Engineer: The target is a zinc finger CHC2-type domain-containing protein from Sphingomonas, possibly just one domain of it.

Target sequence: MEEAFTPLGKGLLADLVAATTPLRPFDADGDRQRGACPFHADPTESLYVTSWVWHCFACHSGGDAVRWIMRSDGVDRNEAIVVLQRHVDFHR

Starting nanobody: QVQLVESGGGLVQTGDSLRLSCAASGRTSRTRIMGWFRQAPGKERELVAAIYVGGGNPYYADFAKGRFTISRDNAKNMLYLRMSSLKPEDTAVYYCAASRRIIIDDSEEWYDYWGQGTQVTVSS

Folding the sequences together gives this model.
Amino acid sequence: MEEAFTPLGKGLLADLVAATTPLRPFDADGDRQRGACPFHADPTESLYVTSWVWHCFACHSGGDAVRWIMRSDGVDRNEAIVVLQRHVDFHR
Amino acid sequence: QVQLVESGGGLVQTGDSLRLSCAASGRTSRTRIMGWFRQAPGKERELVAAIYVGGGNPYYADFAKGRFTISRDNAKNMLYLRMSSLKPEDTAVYYCAASRRIIIDDSEEWYDYWGQGTQVTVSS
Repeated sequence: MEEAFTPLGKGLLADLVAATTPLRPFDADGDRQRGACPFHADPTESLYVTSWVWHCFACHSGGDAVRWIMRSDGVDRNEAIVVLQRHVDFHR
Repeated sequence: QVQLVESGGGLVQTGDSLRLSCAASGRTSRTRIMGWFRQAPGKERELVAAIYVGGGNPYYADFAKGRFTISRDNAKNMLYLRMSSLKPEDTAVYYCAASRRIIIDDSEEWYDYWGQGTQVTVSS
């Protein structure tokens, strides 16, 4: 069975998050990044982002790119997938 | 509630430059995207350019690339569109728009707040 939808490329989650809140490298390899969580008042930059997942250690919200959009825009999963595809299309 | 007020429109000649301004006021803390749309007579409103308030690269429609520059003054809550090398086909009402959404999209329904519009007319 051929997949109708392929996973998005490495780095896309960080780019999507960075459009909302600035990110800085967390470690020397640059694979993990950190920034202020937009889902609560976050003076300590508790949001951490890897290639595939994000997590806030203060409010315990987290997930993948689809979940990020669901939380940020307040939309269900099906709509979030549409939004994610539009983001990819605008930045190809 | 967010209020957007455009200014800077007018009548110019082909080849001229013009800068549009948009003053944003009200509860702007939830606004993540701002942009400019335009609507020529008999045409649908179309996205010209948009910017992420939090950072990131601006978006430009193909007709705007190389001629128009969108920018924002965060301290003053001002959005700008600097238009150069203007052509008669750029004649339209230009609208400032803002969205609480986290990505840029060219659909009108993606934008929650709109200004009244400012007329730009480019003569031959």

Analyst: None of these binders has been made or assayed, so every structure and outcome here is a prediction.

Engineer: Numbering sequentially along each chain, what does Arg101Asn + Ile104Ser + Asp105Asn do in the nanobody's CDR3?

Analyst: The starting design has no reliable docking, so the old residues have no known partners. This design underperforms in silico and is equally hard to place. The start remains the baseline.

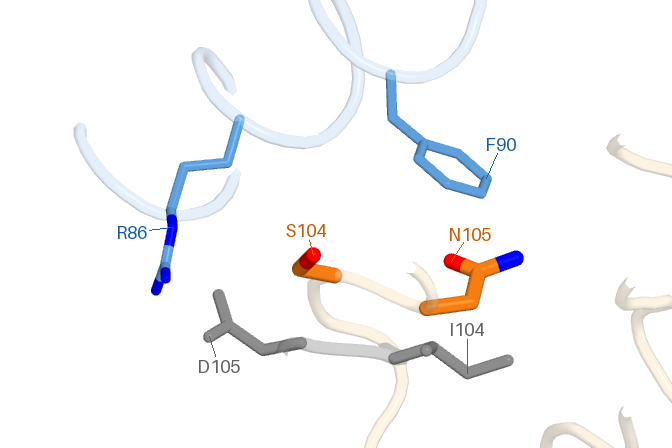
Ile104Ser and Asp105Asn with target Arg86 and Phe90, showing old side chains in gray, new ones in orange and target residues in blue. Dashes in these pictures mark polar contacts in a single prediction; only those that persist from model to model count as bonds in the text.

Engineer: What about Arg32Ser + Ile102Val + Asp106Pro, in CDR1 and CDR3?

Analyst: It also underperforms the baseline. Neither version settles on the target, so contacts offer no explanation.

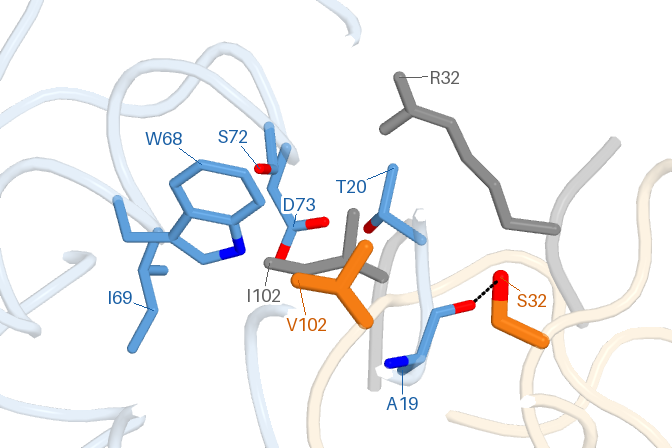
Ile102Val and Arg32Ser with target Ala19, Thr20, Trp68, Ile69, Ser72 and Asp73.

Engineer: And Tyr52Ile + Gly55Gln, in CDR2?

Analyst: Trading away an aromatic ring and a flexible glycine gives a design that underperforms in silico, with its binding mode still unresolved.

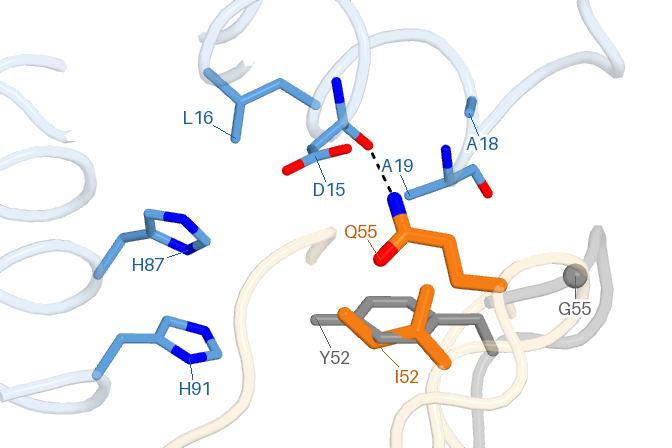
Tyr52Ile and Gly55Gln with target Asp15, Leu16, Ala18, Ala19, His87 and His91.

Engineer: Arg32Asn + Gly54Asp makes CDR1 and CDR2 more negative. How does it fare?

Analyst: It underperforms. Without a trustworthy complex before or after, I can't say whether charge is the cause.

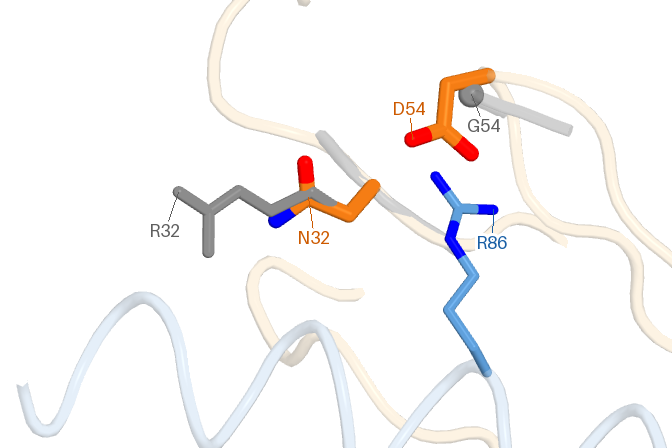
Gly54Asp and Arg32Asn with target Arg86, the old binder overlaid on the new pose.

Engineer: Tyr52Lys + Ile103Val adds a positive charge to CDR2 and trims a CDR3 side chain.

Analyst: The pair underperforms in silico, and no dependable contacts emerge.

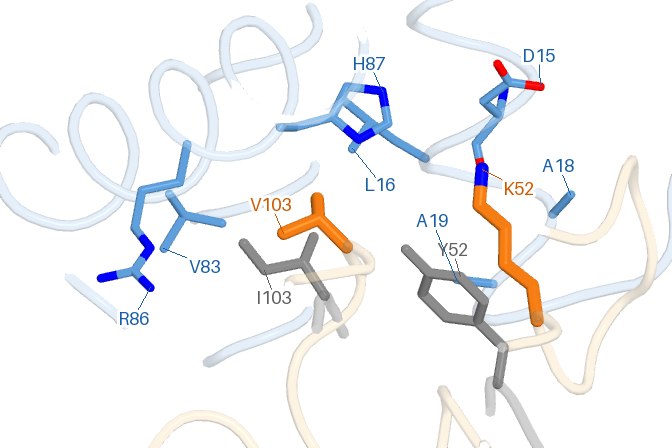
Tyr52Lys and Ile103Val with target Asp15, Leu16, Ala19, Val83, Arg86 and His87.

Engineer: What if both arginines change, in Arg32Ile + Arg101Lys?

Analyst: Although lysine preserves the charge at 101, the design underperforms, and its placement stays uncertain.

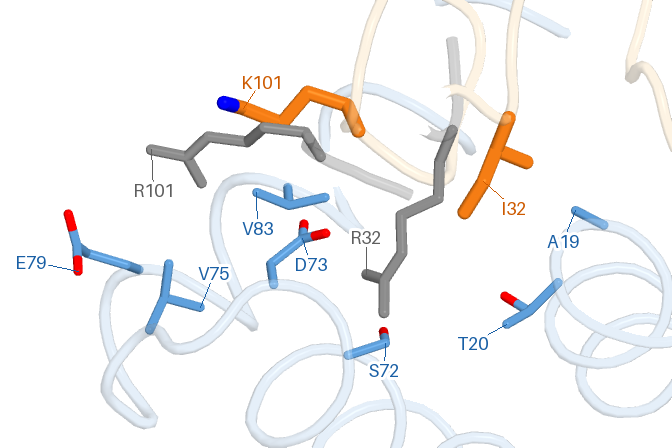
Arg32Ile and Arg101Lys with target Ala19, Thr20, Ser72, Asp73, Glu79 and Val83.

Engineer: Tyr52Trp + Asp105Tyr + Asp106Ser adds aromatic bulk and removes two acids. What happens?

Analyst: It underperforms in silico, again without a credible docking. The start is still the baseline.

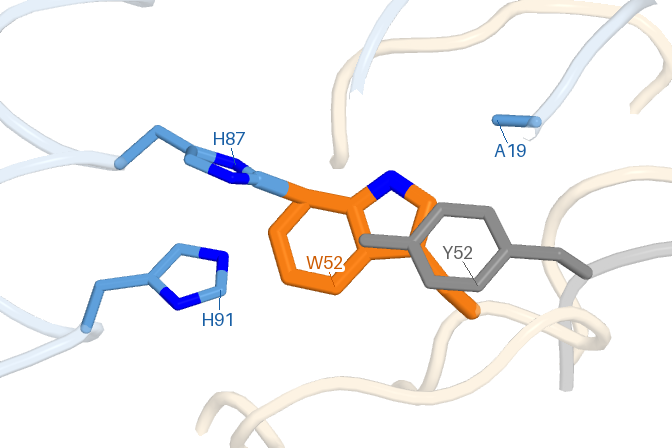
Tyr52Trp with target Ala19, His87 and His91.

Engineer: How about Gly54Gln + Asp105Leu, in CDR2 and CDR3?

Analyst: Neither old residue has an assignable partner. This design outperforms the start in silico and becomes the baseline. It takes up a defined pose, with Leu105 against target Arg86 and Phe90, and Gln54 grazing target Thr20. Leucine probably suits the phenyl ring and the arginine's hydrocarbon stem better than aspartate, which is costly to bury. The swaps come together, though, so neither gets sole credit.

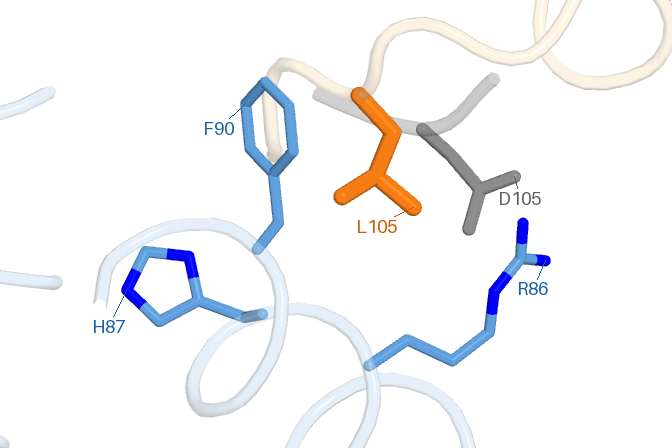
Asp105Leu with target Arg86, His87 and Phe90.

Engineer: From there, what does Arg101Gln + Ile102Val + Leu105Met + Asp106Gly do?

Analyst: In the baseline, Arg101 brushes target Asp73, while Ile102 rests on target Ile69 and Ser72 and hydrogen-bonds to Asp73 through its backbone. Leu105 and Asp106 both lie against target Phe90. The design underperforms by a wide margin, and the pose dissolves. Disturbing both of CDR3's footholds while adding a flexible glycine may be too much.

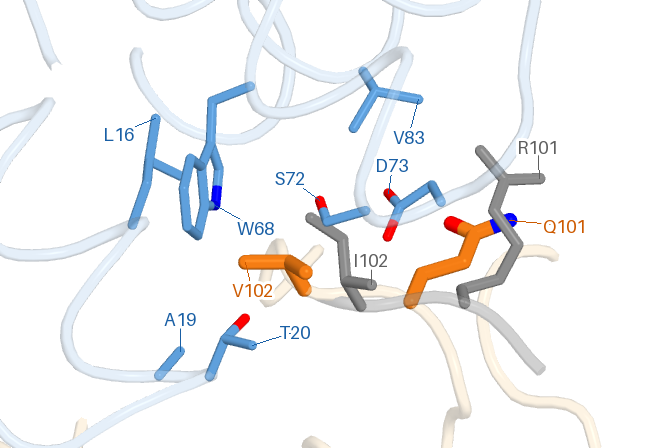
Ile102Val and Arg101Gln with target Leu16, Ala19, Thr20, Trp68, Ser72, Asp73 and Val83.

Engineer: And Tyr52Phe + Gly56His + Ser107Asp + Glu109Gln?

Analyst: Tyr52 leans on target Ala19, and Gly56 has no lasting partner. Target Arg86 makes a hydrogen bond with Ser107 and a salt bridge with Glu109. In silico the design underperforms, losing its clear placement. It shifts an acid from 109 to 107 while also altering CDR2, so the cause is ambiguous.

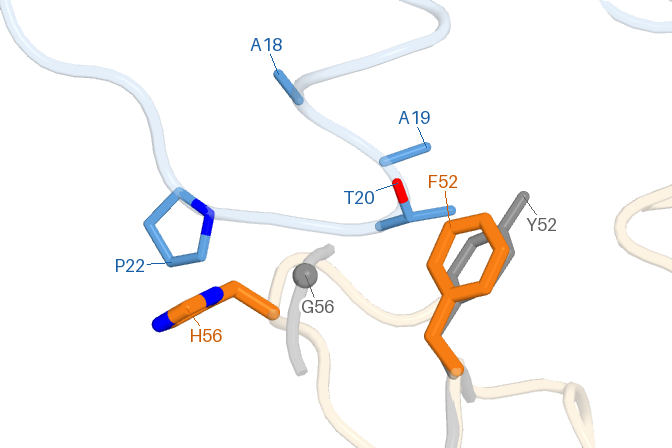
Tyr52Phe and Gly56His with target Ala18, Ala19, Thr20 and Pro22, the variant overlaid on the earlier design's pose.

Engineer: Tyr52Trp + Ile103Phe enlarges two side chains. How does that go?

Analyst: Tyr52 meets target Ala19, and Ile103 nestles among target Leu16, Val83 and His87. The bulkier design underperforms and no longer docks convincingly. The larger rings may not fit against these helices.

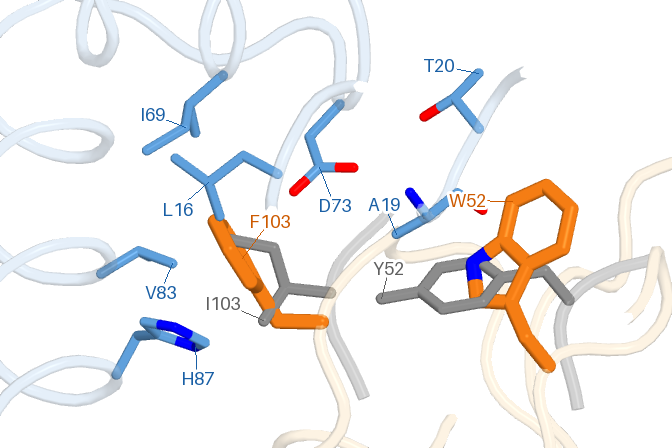
Ile103Phe and Tyr52Trp with target Leu16, Ala19, Thr20, Ile69, Asp73, Val83 and His87.

Engineer: What about Tyr59Gly + Ile102Asp + Asp106Asn?

Analyst: Tyr59 in CDR2 and Asp106 both contact target Phe90, and Ile102 sits by target Ile69, Ser72 and Asp73. The design underperforms badly in silico, with no stable pose. Plausibly, glycine strips away packing on Phe90, while Asp102 puts an acid beside a hydrophobic residue and another acid.

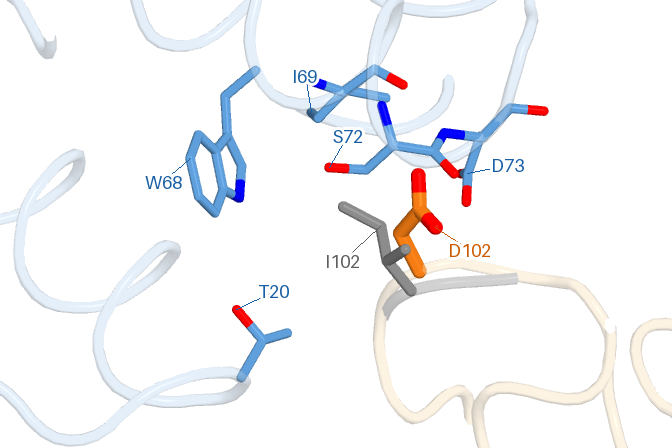
Ile102Asp with target Thr20, Trp68, Ile69, Ser72 and Asp73, the variant overlaid on the earlier design's pose.

Engineer: What comes of Asn57Arg + Ile103Val + Asp106Pro + Ser107Asp?

Analyst: Asn57, in CDR2, has no regular partner. Ile103 touches target Leu16, Val83 and His87, Asp106 touches target Phe90, and Ser107 hydrogen-bonds to target Arg86. This combination outperforms in silico and is the new baseline.

Asp107 now forms a salt bridge with Arg86, and the binder's Glu109 loses its own. Pro106 lies on Phe90, Val103 keeps Val83 and His87 but releases Leu16, and Arg57 has no consistent contact. Proline may stiffen the loop while offering Phe90 a nonpolar face. All three CDR3 swaps appear in earlier designs that underperform, so context seems to matter.

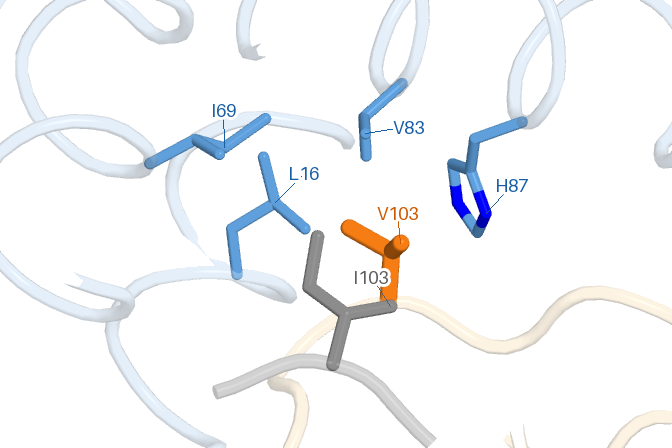
Ile103Val with target Leu16, Ile69, Val83 and His87.

Engineer: Asp107Gln + Asp112Ala removes two acids from CDR3. What follows?

Analyst: Asp107 holds the salt bridge to target Arg86, whereas Asp112 has no steady partner. The design outperforms the baseline in silico and replaces it. Gln107 hydrogen-bonds to Arg86, Ala112 stays uninvolved, and the binder's Ile102 gains packing on target Thr20. A neutral partner for Arg86 appears sufficient, but the contacts don't reveal which swap helps.

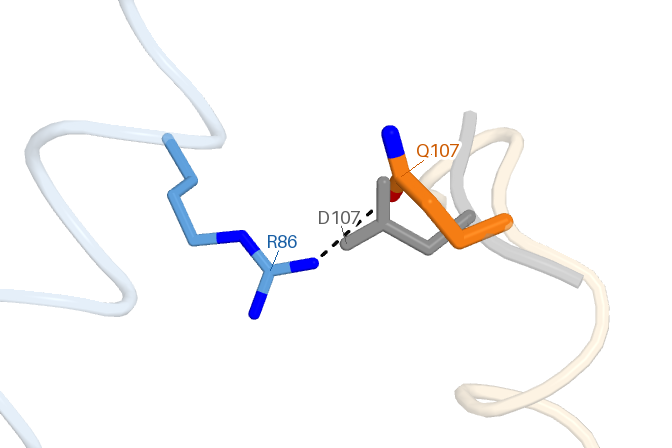
Asp107Gln with target Arg86.

Engineer: And Arg57His + Pro106Met?

Analyst: In this baseline Arg57 just reaches target Asp15, and Pro106 rests on target Phe90. The design underperforms heavily, and its docking becomes unreliable. Methionine is nonpolar too, so the loss may reflect proline's missing rigidity, or histidine's shorter reach and mostly neutral state.

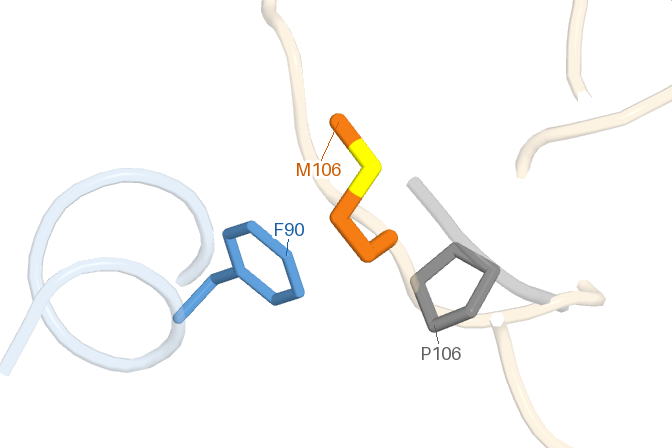
Pro106Met with target Phe90.

Engineer: How does Tyr52Lys + Gly55Thr + Leu105Gly compare?

Analyst: Tyr52 packs against target Ala19, Gly55 skims target Ala18 and Ala19, and Leu105 covers target Arg86 and Phe90. In silico it underperforms by a long way, leaving no defined pose. Glycine cannot supply leucine's packing, and lysine's charge is probably a poor match for the alanine surface.

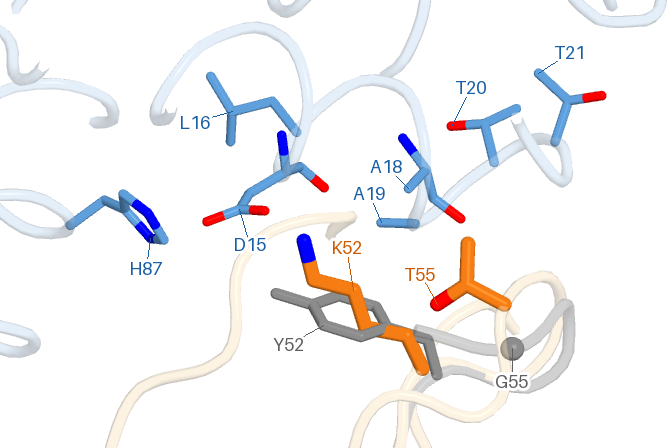
Tyr52Lys and Gly55Thr with target Asp15, Leu16, Ala18, Ala19, Thr20 and His87, the variant overlaid on the earlier design's pose.

Engineer: What about two tyrosines, Arg101Tyr + Leu105Tyr?

Analyst: Arg101 now lies against target Asp73 and forms salt bridges with it and with Glu79, while Leu105 still covers target Arg86 and Phe90. The design underperforms sharply and cannot be placed with confidence. Tyrosine can't pair charges with those acids, and its ring may fit poorly where leucine sits.

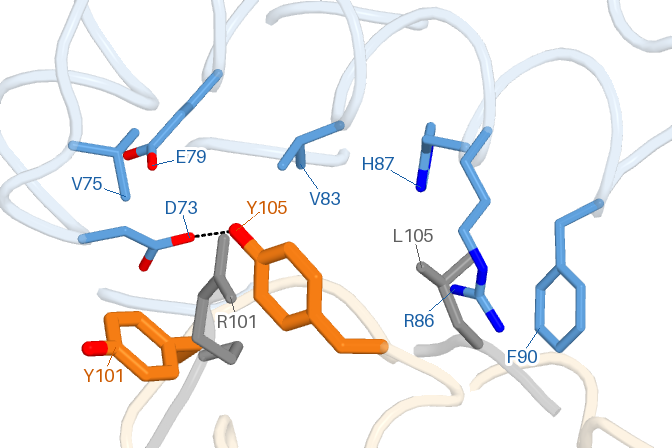
Arg101Tyr and Leu105Tyr with target Asp73, Glu79, Val83, Arg86, His87 and Phe90.

Engineer: And Tyr52Ile + Gly55Ser + Gln107Asp?

Analyst: Tyr52 contacts target Ala19, Gly55 lightly touches target Ala18 and Ala19, and Gln107 hydrogen-bonds to target Arg86. This one outperforms in silico and becomes the baseline.

Ile52 keeps Ala19, Ser55 grazes only Ala18, and Asp107 restores the salt bridge with Arg86. The binder's Gln54 gains packing on target Ala19 and on Thr21 and Pro22 in the adjoining loop. Meanwhile, its Arg32 loses a salt bridge to target Asp73, and Ile102 leaves target Thr20. The smaller residue at 52 may let CDR2 settle closer, though no swap is isolated, and Tyr52Ile is also part of an underperforming design made from the start.

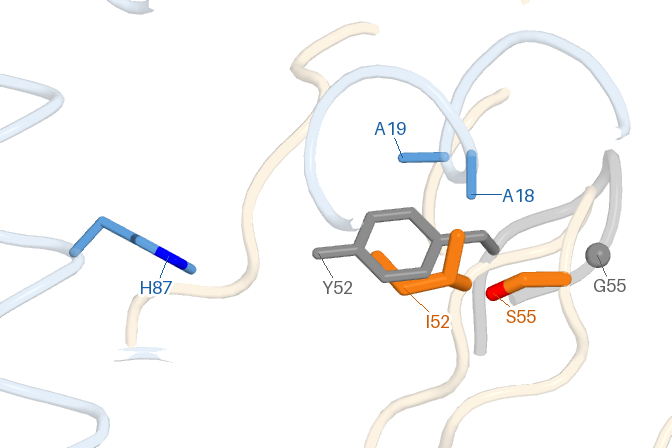
Tyr52Ile and Gly55Ser with target Ala18, Ala19 and His87.

Engineer: Which design is best overall?

Analyst: That one. It carries Tyr52Ile + Gly54Gln + Gly55Ser + Asn57Arg + Ile103Val + Asp105Leu + Asp106Pro + Ser107Asp + Asp112Ala. It far outperforms the start in silico, although the predicted interface is only moderately certain.

Final sequence: QVQLVESGGGLVQTGDSLRLSCAASGRTSRTRIMGWFRQAPGKERELVAAIIVQSGRPYYADFAKGRFTISRDNAKNMLYLRMSSLKPEDTAVYYCAASRRIVILPDEEWYAYWGQGTQVTVSS

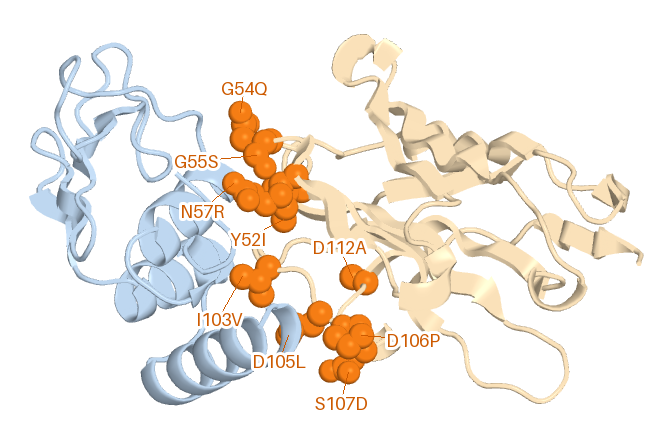
The whole final complex, with the target in pale blue, the binder in pale orange and side chains that differ from the start as orange spheres.

Engineer: So what does this target want from a binder?

Analyst: The predictions favor nonpolar packing on its helices, flanked by matched charges, mostly from CDR3. Target Phe90 gathers Leu105, Pro106, Tyr59 and framework Leu47. Compact aliphatic residues suit the middle of CDR3: Ile102 on target Ile69 and Ser72, Val103 on target His87, and Ile104 on target His91. The backbones of Ile102 and Ile104 hydrogen-bond to target Asp73 and His91, respectively, and the binder's Trp110 covers target Val83.

Around these, the models favor Arg101 facing target Asp73 and Glu79, Arg57 facing target Asp15, and aspartate or glutamine at 107 facing target Arg86. In CDR2, Ile52 meets target Ala19, and Gln54 lies along the target from Ala19 to Pro22.

They disfavor designs that replace Arg101, shrink or charge Ile102, put glycine at 59, 105 or 106, put lysine or tryptophan at 52, or add aromatic rings at 103 or 105. Every swap comes in company, so these preferences are inferred from combinations.